The target is protein impA from Sutterella.

Target sequence: MDCLAIAEVEMTASCGFPSPAMDYRVDELDVASYFVREPAATYIVTARGDSMIEAGILDGDKLFVDRSLEPRNGDIVLAFFDGSFTVKRLVLKNGRPELHPENSSGKYSVLRPDPESLSIEGVVVSCGRTFRR

Starting minibinder sequence: MSREERIEEFKKLKEMPPEETMKKYKEMREKRKKEEGLSEEEAEAEIKAAELVVRFGNPDALRLAIALELLGEDSDVEEPEFFGVFPPNLQ

The predicted pose of the binder on its target:
């Protein structure tokens, strides 16, 4: 496992401020495990478009898609439907899936596929973007 | 590809045996070298990563990567620059 360890400075407020004796530590944040819980089952795809902009997903974002998770109501999913891949909020109504965009512009509509025609390819568990080129 | 052709292709990929999946992936790398400027070094790296994926029992990851590359053109996502192989489990 290639692990990028980044020092994380933690100051606890357990007694207001920690005693000077022992609770100041520089912990390491494993960046990979912060974004990905099951690396062996996780893909990185690049988001295209703005259908999920109100979920904080922008065009060009890296999406971490975990294929080991059982999709649940309220998850953001990567799905194949009607000949293309899409990223949407999964909403289960009476056991039937709906795929909801999160963009209030009116450009996108809710998809209500037959369950047999929908293939959920994984759950989007995190996203990342860089700002400096 | 038409909508119906894309649906059919996705189904074929989901059921494709691992050896056939790997062969298809290699053919796609050769095509991209000829037609899309993929370098020899990039192609070799991508093929090696795909071999590790299949070798360690995750052929569905390779199938999805192929599907994204072939069928992602009118999709909400682009072809991944890195697919399904995460070094921690394969190193």
């Amino acid at each position: 496992m290639d692990c990028l360890a980044i020092a994380e400075v933690e100051m606890t407020a357990s007694c207001g401020f920690p005693s000077p004796a022992m609770d100041y530590r520089v912990d390491e944040l494993d960046v990979a495990s912060y974004f990905v819980r099951e690396p062996a089952a996780t893909y990185i795809v690049t988001a295209r478009g703005d259908s999920m902009i109100e979920a904080g997903i922008l065009d060009g974002d890296k999406l971490f898609v975990d294929r080991s998770l059982e999709p649940r109501n309220g998850d953001i999913v990567l799905a194949f439907f009607d000949g293309s891949f899409t990223v949407k909020r999964l909403v289960l109504k009476n056991g039937r899936p709906e795929l909801h965009p999160e963009n209030s512009s009116g450009k996108y509509s809710v998809l209500r596929p037959d369950p047999e025609s929908l293939s959920i390819e994984g759950v989007v568990v995190s996203c990342g973007r860089t700002f400096r080129r | 590809m038409s909508r119906e052709e894309r649906i059919e292709e996705f189904k074929k990929l989901k059921e494709m045996p691992p050896e056939e999946t790997m062969k298809k992936y290699k053919e796609m790398r050769e095509k991209r070298k000829k037609e899309e400027g993929l370098s020899e070094e990039e192609a070799e790296a991508e093929i090696k990563a795909a071999e590790l994926v299949v070798r360690f029992g995750n052929p569905d990851a390779l199938r999805l990567a192929i599907a994204l590359e072939l069928l992602g053109e009118d999709s909400d996502v682009e072809e991944p620059e890195f697919f399904g192989v995460f070094p921690p489990n394969l190193q």

All structures and binding effects described here are computed predictions, not measurements.

Round 1 changes the binder's arginine 6 and phenylalanine 86 to tryptophan, and the predicted loss is large. In the starting design, Arg6 lies against target Gly83 and hydrogen-bonds to its backbone, while Phe86 rests on target Pro39. The variant cannot be placed reliably on the target. Either indole ring may be too bulky, but the edits are not separated. The starting design remains the reference.

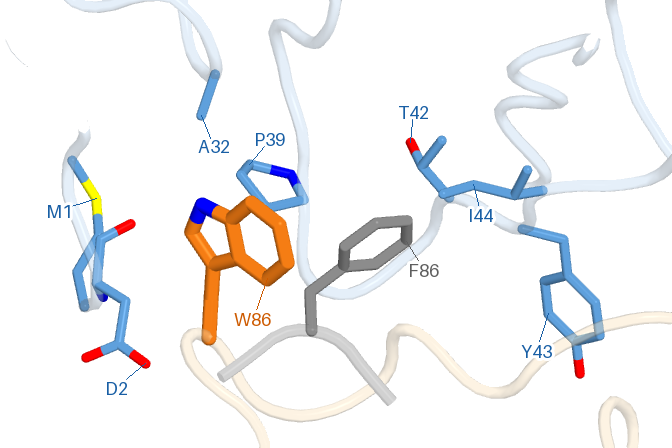
Phenylalanine 86 to tryptophan is overlaid on the earlier pose, with the old side chain gray, the new one orange and target residues, including Pro39 and Tyr43, blue. Each close-up shows one of several predicted models, with close polar atoms joined by dashes; the text goes by what most predictions agree on, which may be fewer bonds.

Round 2 changes leucine 64 to threonine and glutamate 78 to valine, for a predicted gain. Thr64 gives up leucine's contact with target Phe85, stays against Tyr43 and Glu121, and adds hydrogen bonds to Arg67 and Glu121. A hydroxyl plausibly suits these charged neighbours. Val78 keeps the backbone pairing with target Thr46 and the contact with Arg48, and now also nestles against Thr46. The binder shifts, and its Phe83 meets target Ala32. Neither edit can be credited alone, and both enter the reference.

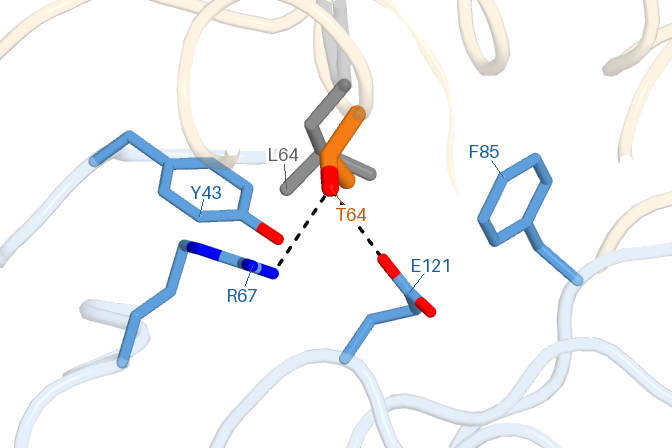
Leucine 64 to threonine is shown with target Tyr43, Arg67, Phe85 and Glu121.

In round 3, arginine 3 to lysine leaves the ranking about level. Either side chain reaches from the binder's first helix to form a salt bridge with target Asp82, so the two cations appear interchangeable. The reference keeps arginine.

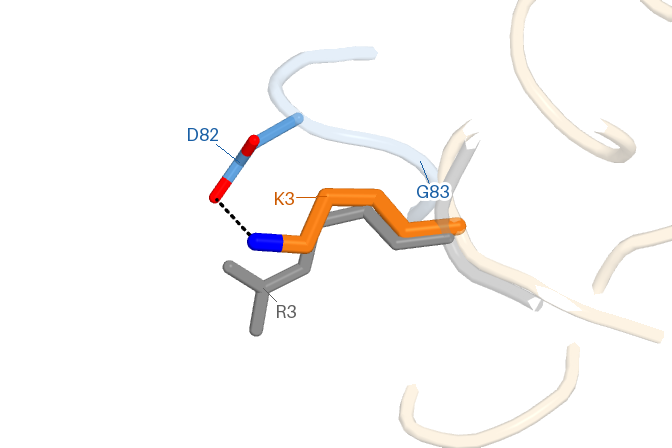
Arginine 3 to lysine is shown beside target Asp82 and Gly83.

Round 4 pairs phenylalanine 10 to tyrosine with threonine 64 to isoleucine, and the predicted effect is neutral. Tyr10 stays against target Phe80 and Phe85 and gains a hydrogen bond to Glu121, though it loses contact with Ser119. Ile64 cannot make threonine's hydrogen bonds to target Arg67 and Glu121. A gain and a loss may be cancelling. Neither edit is kept.

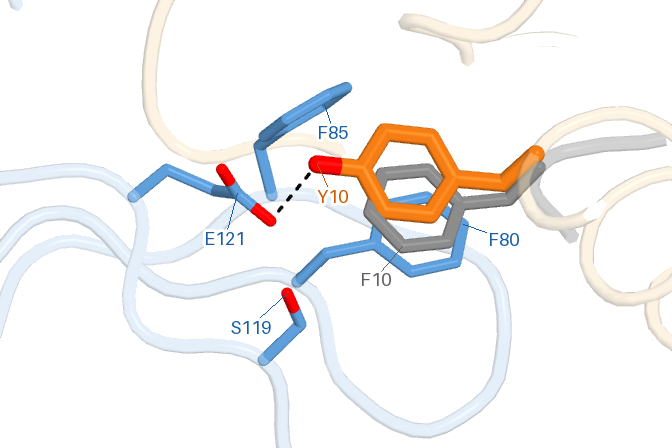
Phenylalanine 10 to tyrosine is shown with target Phe80, Phe85, Ser119 and Glu121.

Round 5, arginine 6 to tyrosine with glutamine 91 to leucine, ranks far worse and is dropped. No dependable bound structure emerges. The binder's terminal Gln91 has no lasting target contact in the reference, so suspicion falls on removing the link between Arg6 and target Gly83, although that edit is not tested alone.

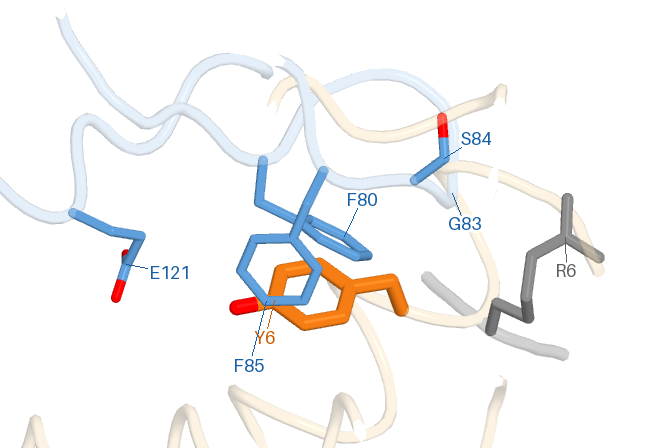
Arginine 6 to tyrosine is overlaid on the earlier pose near target Phe80, Gly83 and Ser84.

Round 6 changes arginine 6 to glutamate and glutamate 73 to glutamine, with a negative predicted effect. Glu6 only grazes target Phe80 and Gly83, and its carboxylate cannot donate the hydrogen bond that arginine does, a likely cost. Gln73 just brushes target Arg48. The binder's Phe83 and Val85 also let go of target Ala32 and Ala40. The reference stands.

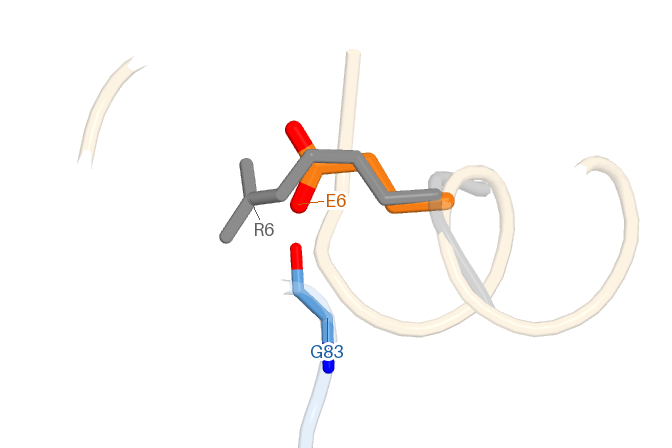
Arginine 6 to glutamate is shown beside target Gly83.

With glutamate 73 to valine and glutamate 81 to arginine, round 7 ranks about the same. Val73 hardly reaches target Arg48. Arg81 forfeits the salt bridge to target Lys62 but keeps its backbone hydrogen bond with Ile44 as the binder shifts, suggesting that this charge pair is dispensable. Both edits are set aside.

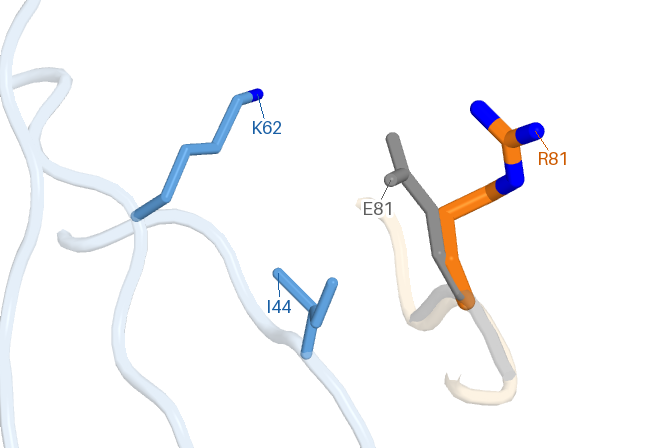
Glutamate 81 to arginine is shown with target Ile44 and Lys62.

Round 8 changes leucine 68 to isoleucine and proline 88 to methionine, and the design ranks better. Ile68, in the fourth helix, keeps leucine's contact with target Phe85 but not with Tyr43. Position 88 has no consistent partner before or after. Elsewhere, binder Asp76 settles against target Val87, and binder Phe82 against target Tyr43. The benefit may be indirect, through altered helix packing or a more flexible tail. Both edits join the reference.

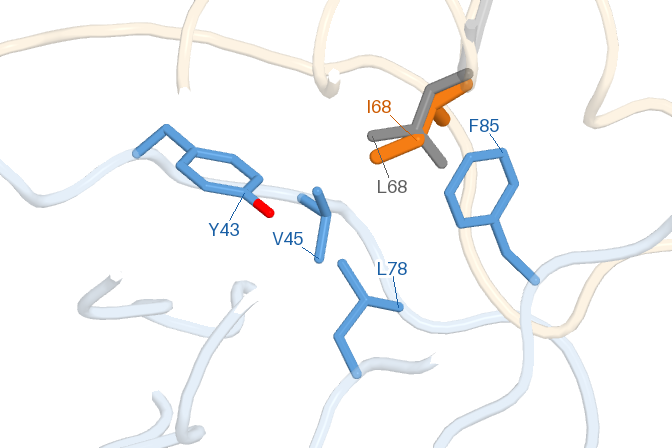
Leucine 68 to isoleucine is shown among target Tyr43, Val45, Leu78 and Phe85.

Round 9, aspartate 60 to glutamate, brings no clear predicted change. The longer acid preserves the salt bridge with target Arg67 and no longer sits close to the like charge of Glu121. Binder Glu79, however, loses its salt bridge to target Lys62, possibly offsetting any relief. Asp60 stays.

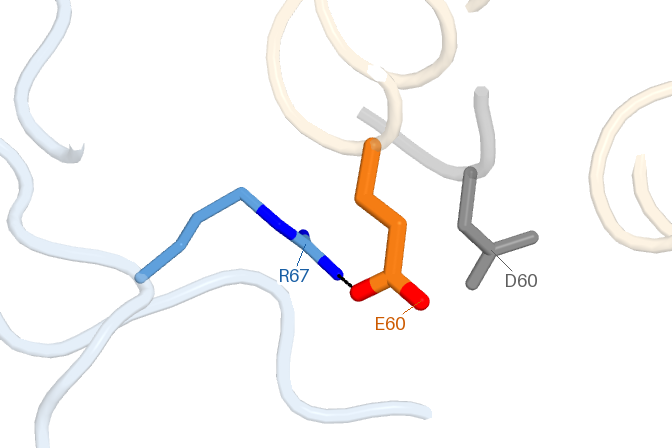
Aspartate 60 to glutamate is shown beside target Arg67.

Round 10 combines phenylalanine 56 to methionine with glutamate 73 to tyrosine, giving a large predicted loss. Position 56, in the third helix, only skims target Ala40 either way, and position 73 loses its faint contact with target Arg48. Yet the binder moves: its Ala61 leaves target Tyr43, and its Gly72 and Ser75 backbones lose hydrogen bonds to target Arg48. The edited residues' own contacts do not explain the result, which may reflect a change in the binder's shape. Neither edit is kept.

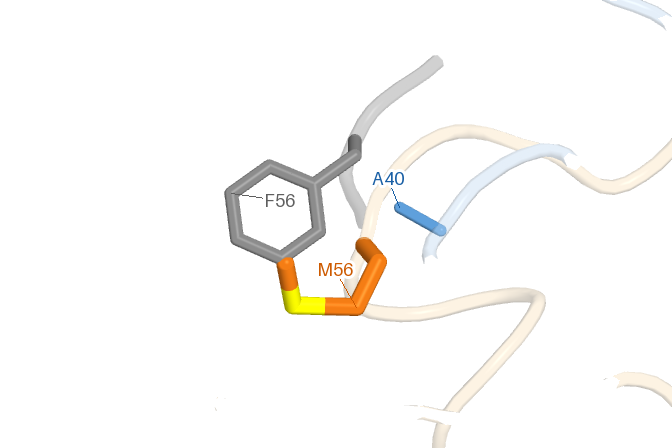
Phenylalanine 56 to methionine is shown near target Ala40.

In round 11, isoleucine 7 to valine has a neutral predicted effect. The shorter side chain still touches target Asp82, so isoleucine's extra carbon seems to add little. The reference is unchanged.

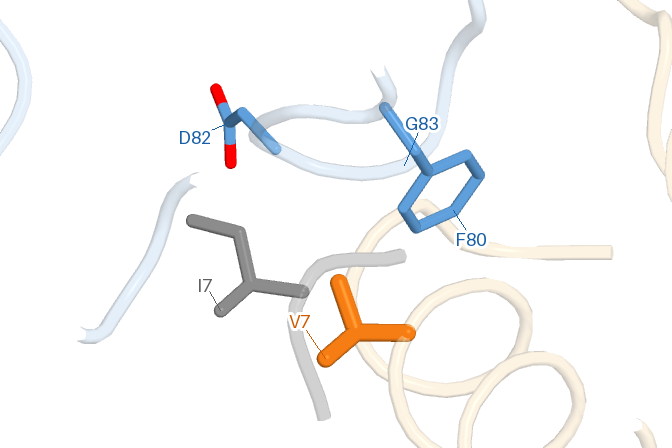
Isoleucine 7 to valine is shown with target Phe80, Asp82 and Gly83.

Round 12 changes phenylalanine 10 to tyrosine alone, and the predicted effect is positive. The ring retains its contacts with target Phe80, Phe85, Ser119 and Glu121, and hydrogen bonds form to Ser119 and Glu121, although binder Ala61 slips off target Tyr43. Tyrosine appears to suit an aromatic patch with a polar rim. This suggests that Ile64 masks the benefit in round 4, though that design also differs at positions 68 and 88. Tyr10 enters the reference.

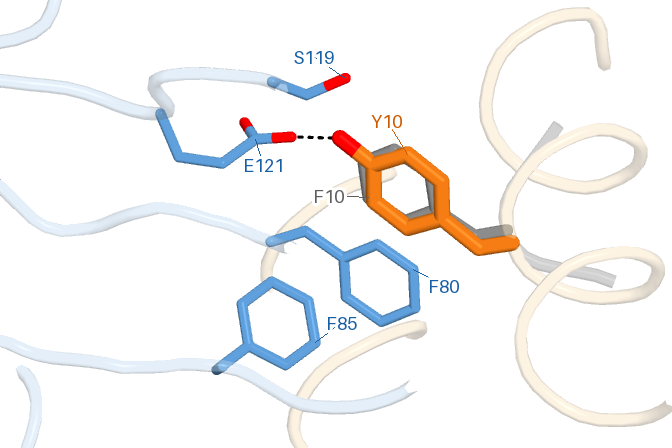
Phenylalanine 10 to tyrosine is shown among target Phe80, Phe85, Ser119 and Glu121.

Round 13, tyrosine 10 to methionine, ranks far worse. The binder's placement becomes too uncertain for new contacts to be read. Methionine is hydrophobic but has neither ring nor hydroxyl. Since phenylalanine supports a bound pose without the hydroxyl, the ring against target Phe80 and Phe85 is probably the greater loss. Tyr10 stays.

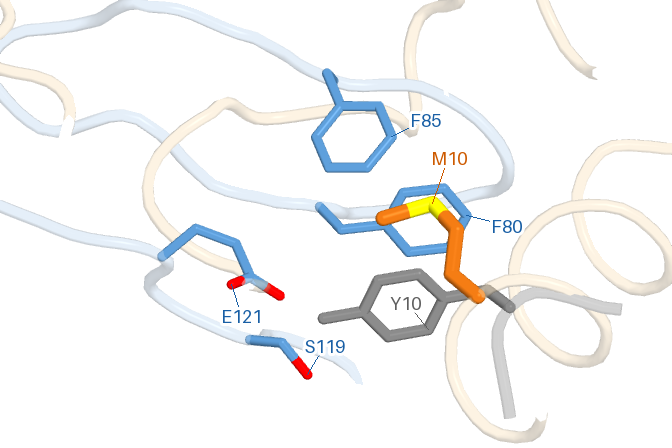
Tyrosine 10 to methionine is overlaid on the earlier pose with target Phe80, Phe85, Ser119 and Glu121.

Round 14 changes alanine 61 to valine and methionine 88 to leucine, and the ranking holds about steady. Where alanine only grazes target Arg67, Val61 presses against target Ala41 and Tyr43, while Leu88 brushes target Leu29. The binder shifts and its Phe82 leaves target Tyr43, so contacts seem to be traded without net benefit. The reference stands.

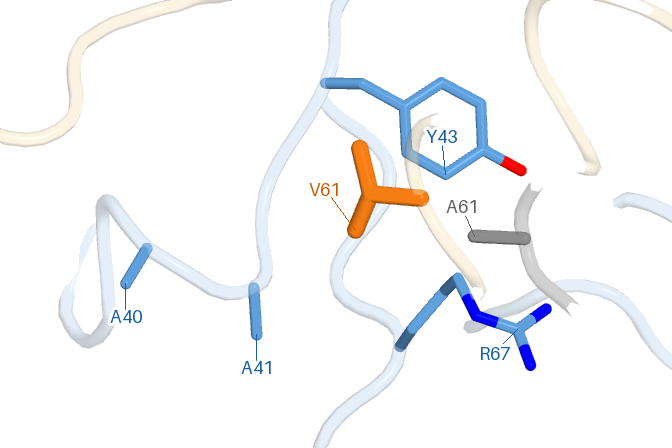
Alanine 61 to valine is shown with target Ala40, Ala41, Tyr43 and Arg67.

Round 15 makes methionine 88 to leucine by itself, with no appreciable predicted effect. Neither side chain engages the target consistently, so the gain in round 8 probably does not require methionine specifically. Met88 is retained.

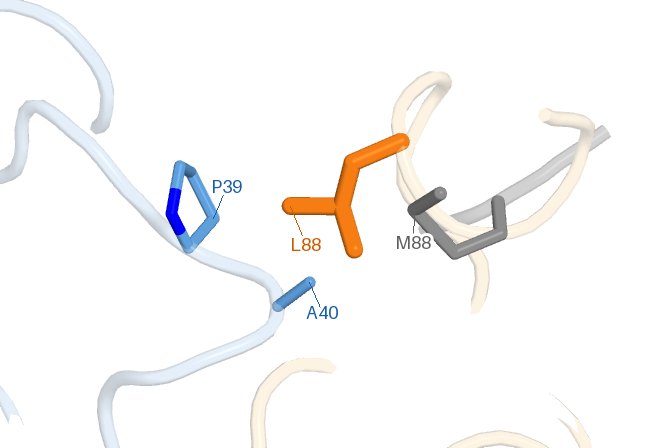
Methionine 88 to leucine is shown with target Pro39 and Ala40.

Round 16, arginine 3 to lysine with glutamate 81 to valine, ranks about level with the reference. Lys3 again pairs with target Asp82. Val81 keeps the backbone hydrogen bond with target Ile44 and leans on that residue, but loses the salt bridge to Lys62. As in round 7, the backbone seems to matter more than the charge. Neither edit is adopted.

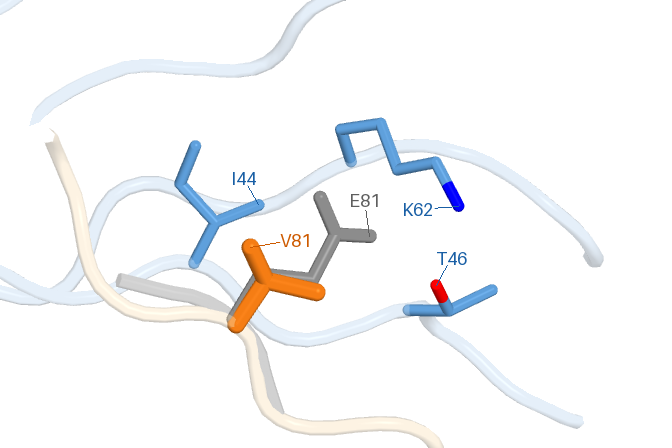
Glutamate 81 to valine is shown with target Ile44, Thr46 and Lys62.

Round 17 changes arginine 6 to lysine and isoleucine 68 back to leucine, for a predicted loss. Lys6 still lies against target Gly83 but lacks the hydrogen bond to its backbone, so positive charge alone may not suffice. Leu68 still meets target Phe85, while the packing between binder Asp76 and target Val87 from round 8 disappears. Either edit could be responsible, and both are dropped.

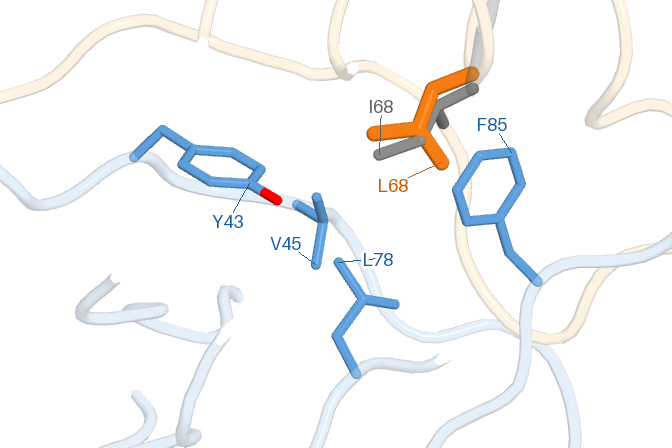
Isoleucine 68 to leucine is shown among target Tyr43, Val45, Leu78 and Phe85.

The best design overall is the reference from round 12, which ranks far better than the start and has a confidently predicted interface. It carries phenylalanine 10 to tyrosine, leucine 64 to threonine, leucine 68 to isoleucine, glutamate 78 to valine and proline 88 to methionine.

Final sequence: MSREERIEEYKKLKEMPPEETMKKYKEMREKRKKEEGLSEEEAEAEIKAAELVVRFGNPDALRTAIAIELLGEDSDVVEPEFFGVFPMNLQ

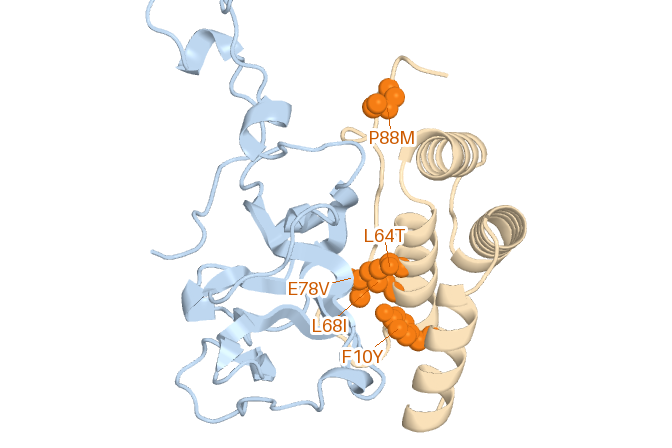
The final complex is shown with the target pale blue, the binder pale orange and side chains that differ from the start as orange spheres.

Against this target, the predictions favor a binder that covers the aromatic strand surface at Tyr43, Phe80 and Phe85 while hydrogen-bonding to Arg67, Ser119 and Glu121 beside it. The clearest preference is an aromatic ring at binder position 10, with tyrosine ahead of phenylalanine. A small hydroxyl side chain at 64 and beta-branched hydrophobic residues at 68 and 78 also appear favored, though each is supported only by paired edits.

In the modelled binder loop, Asp76, Val78 and Glu81 pair their backbones with the target's. Asp76 also forms a salt bridge with target Lys88, and Val77 covers target Val45 and Leu78, but neither is tested by an edit. There is predicted latitude for either cation at binder position 3, either acid at 60, valine at 7, leucine at 88 and varied side chains at 81.

The predictions also favor keeping binder Arg6 against the backbone of target Gly83, since every variant replacing it ranks worse, albeit always with a second edit. They argue against removing the ring at position 10, and against combining methionine at 56 with tyrosine at 73, a reminder that positions with little target contact are not necessarily free to change.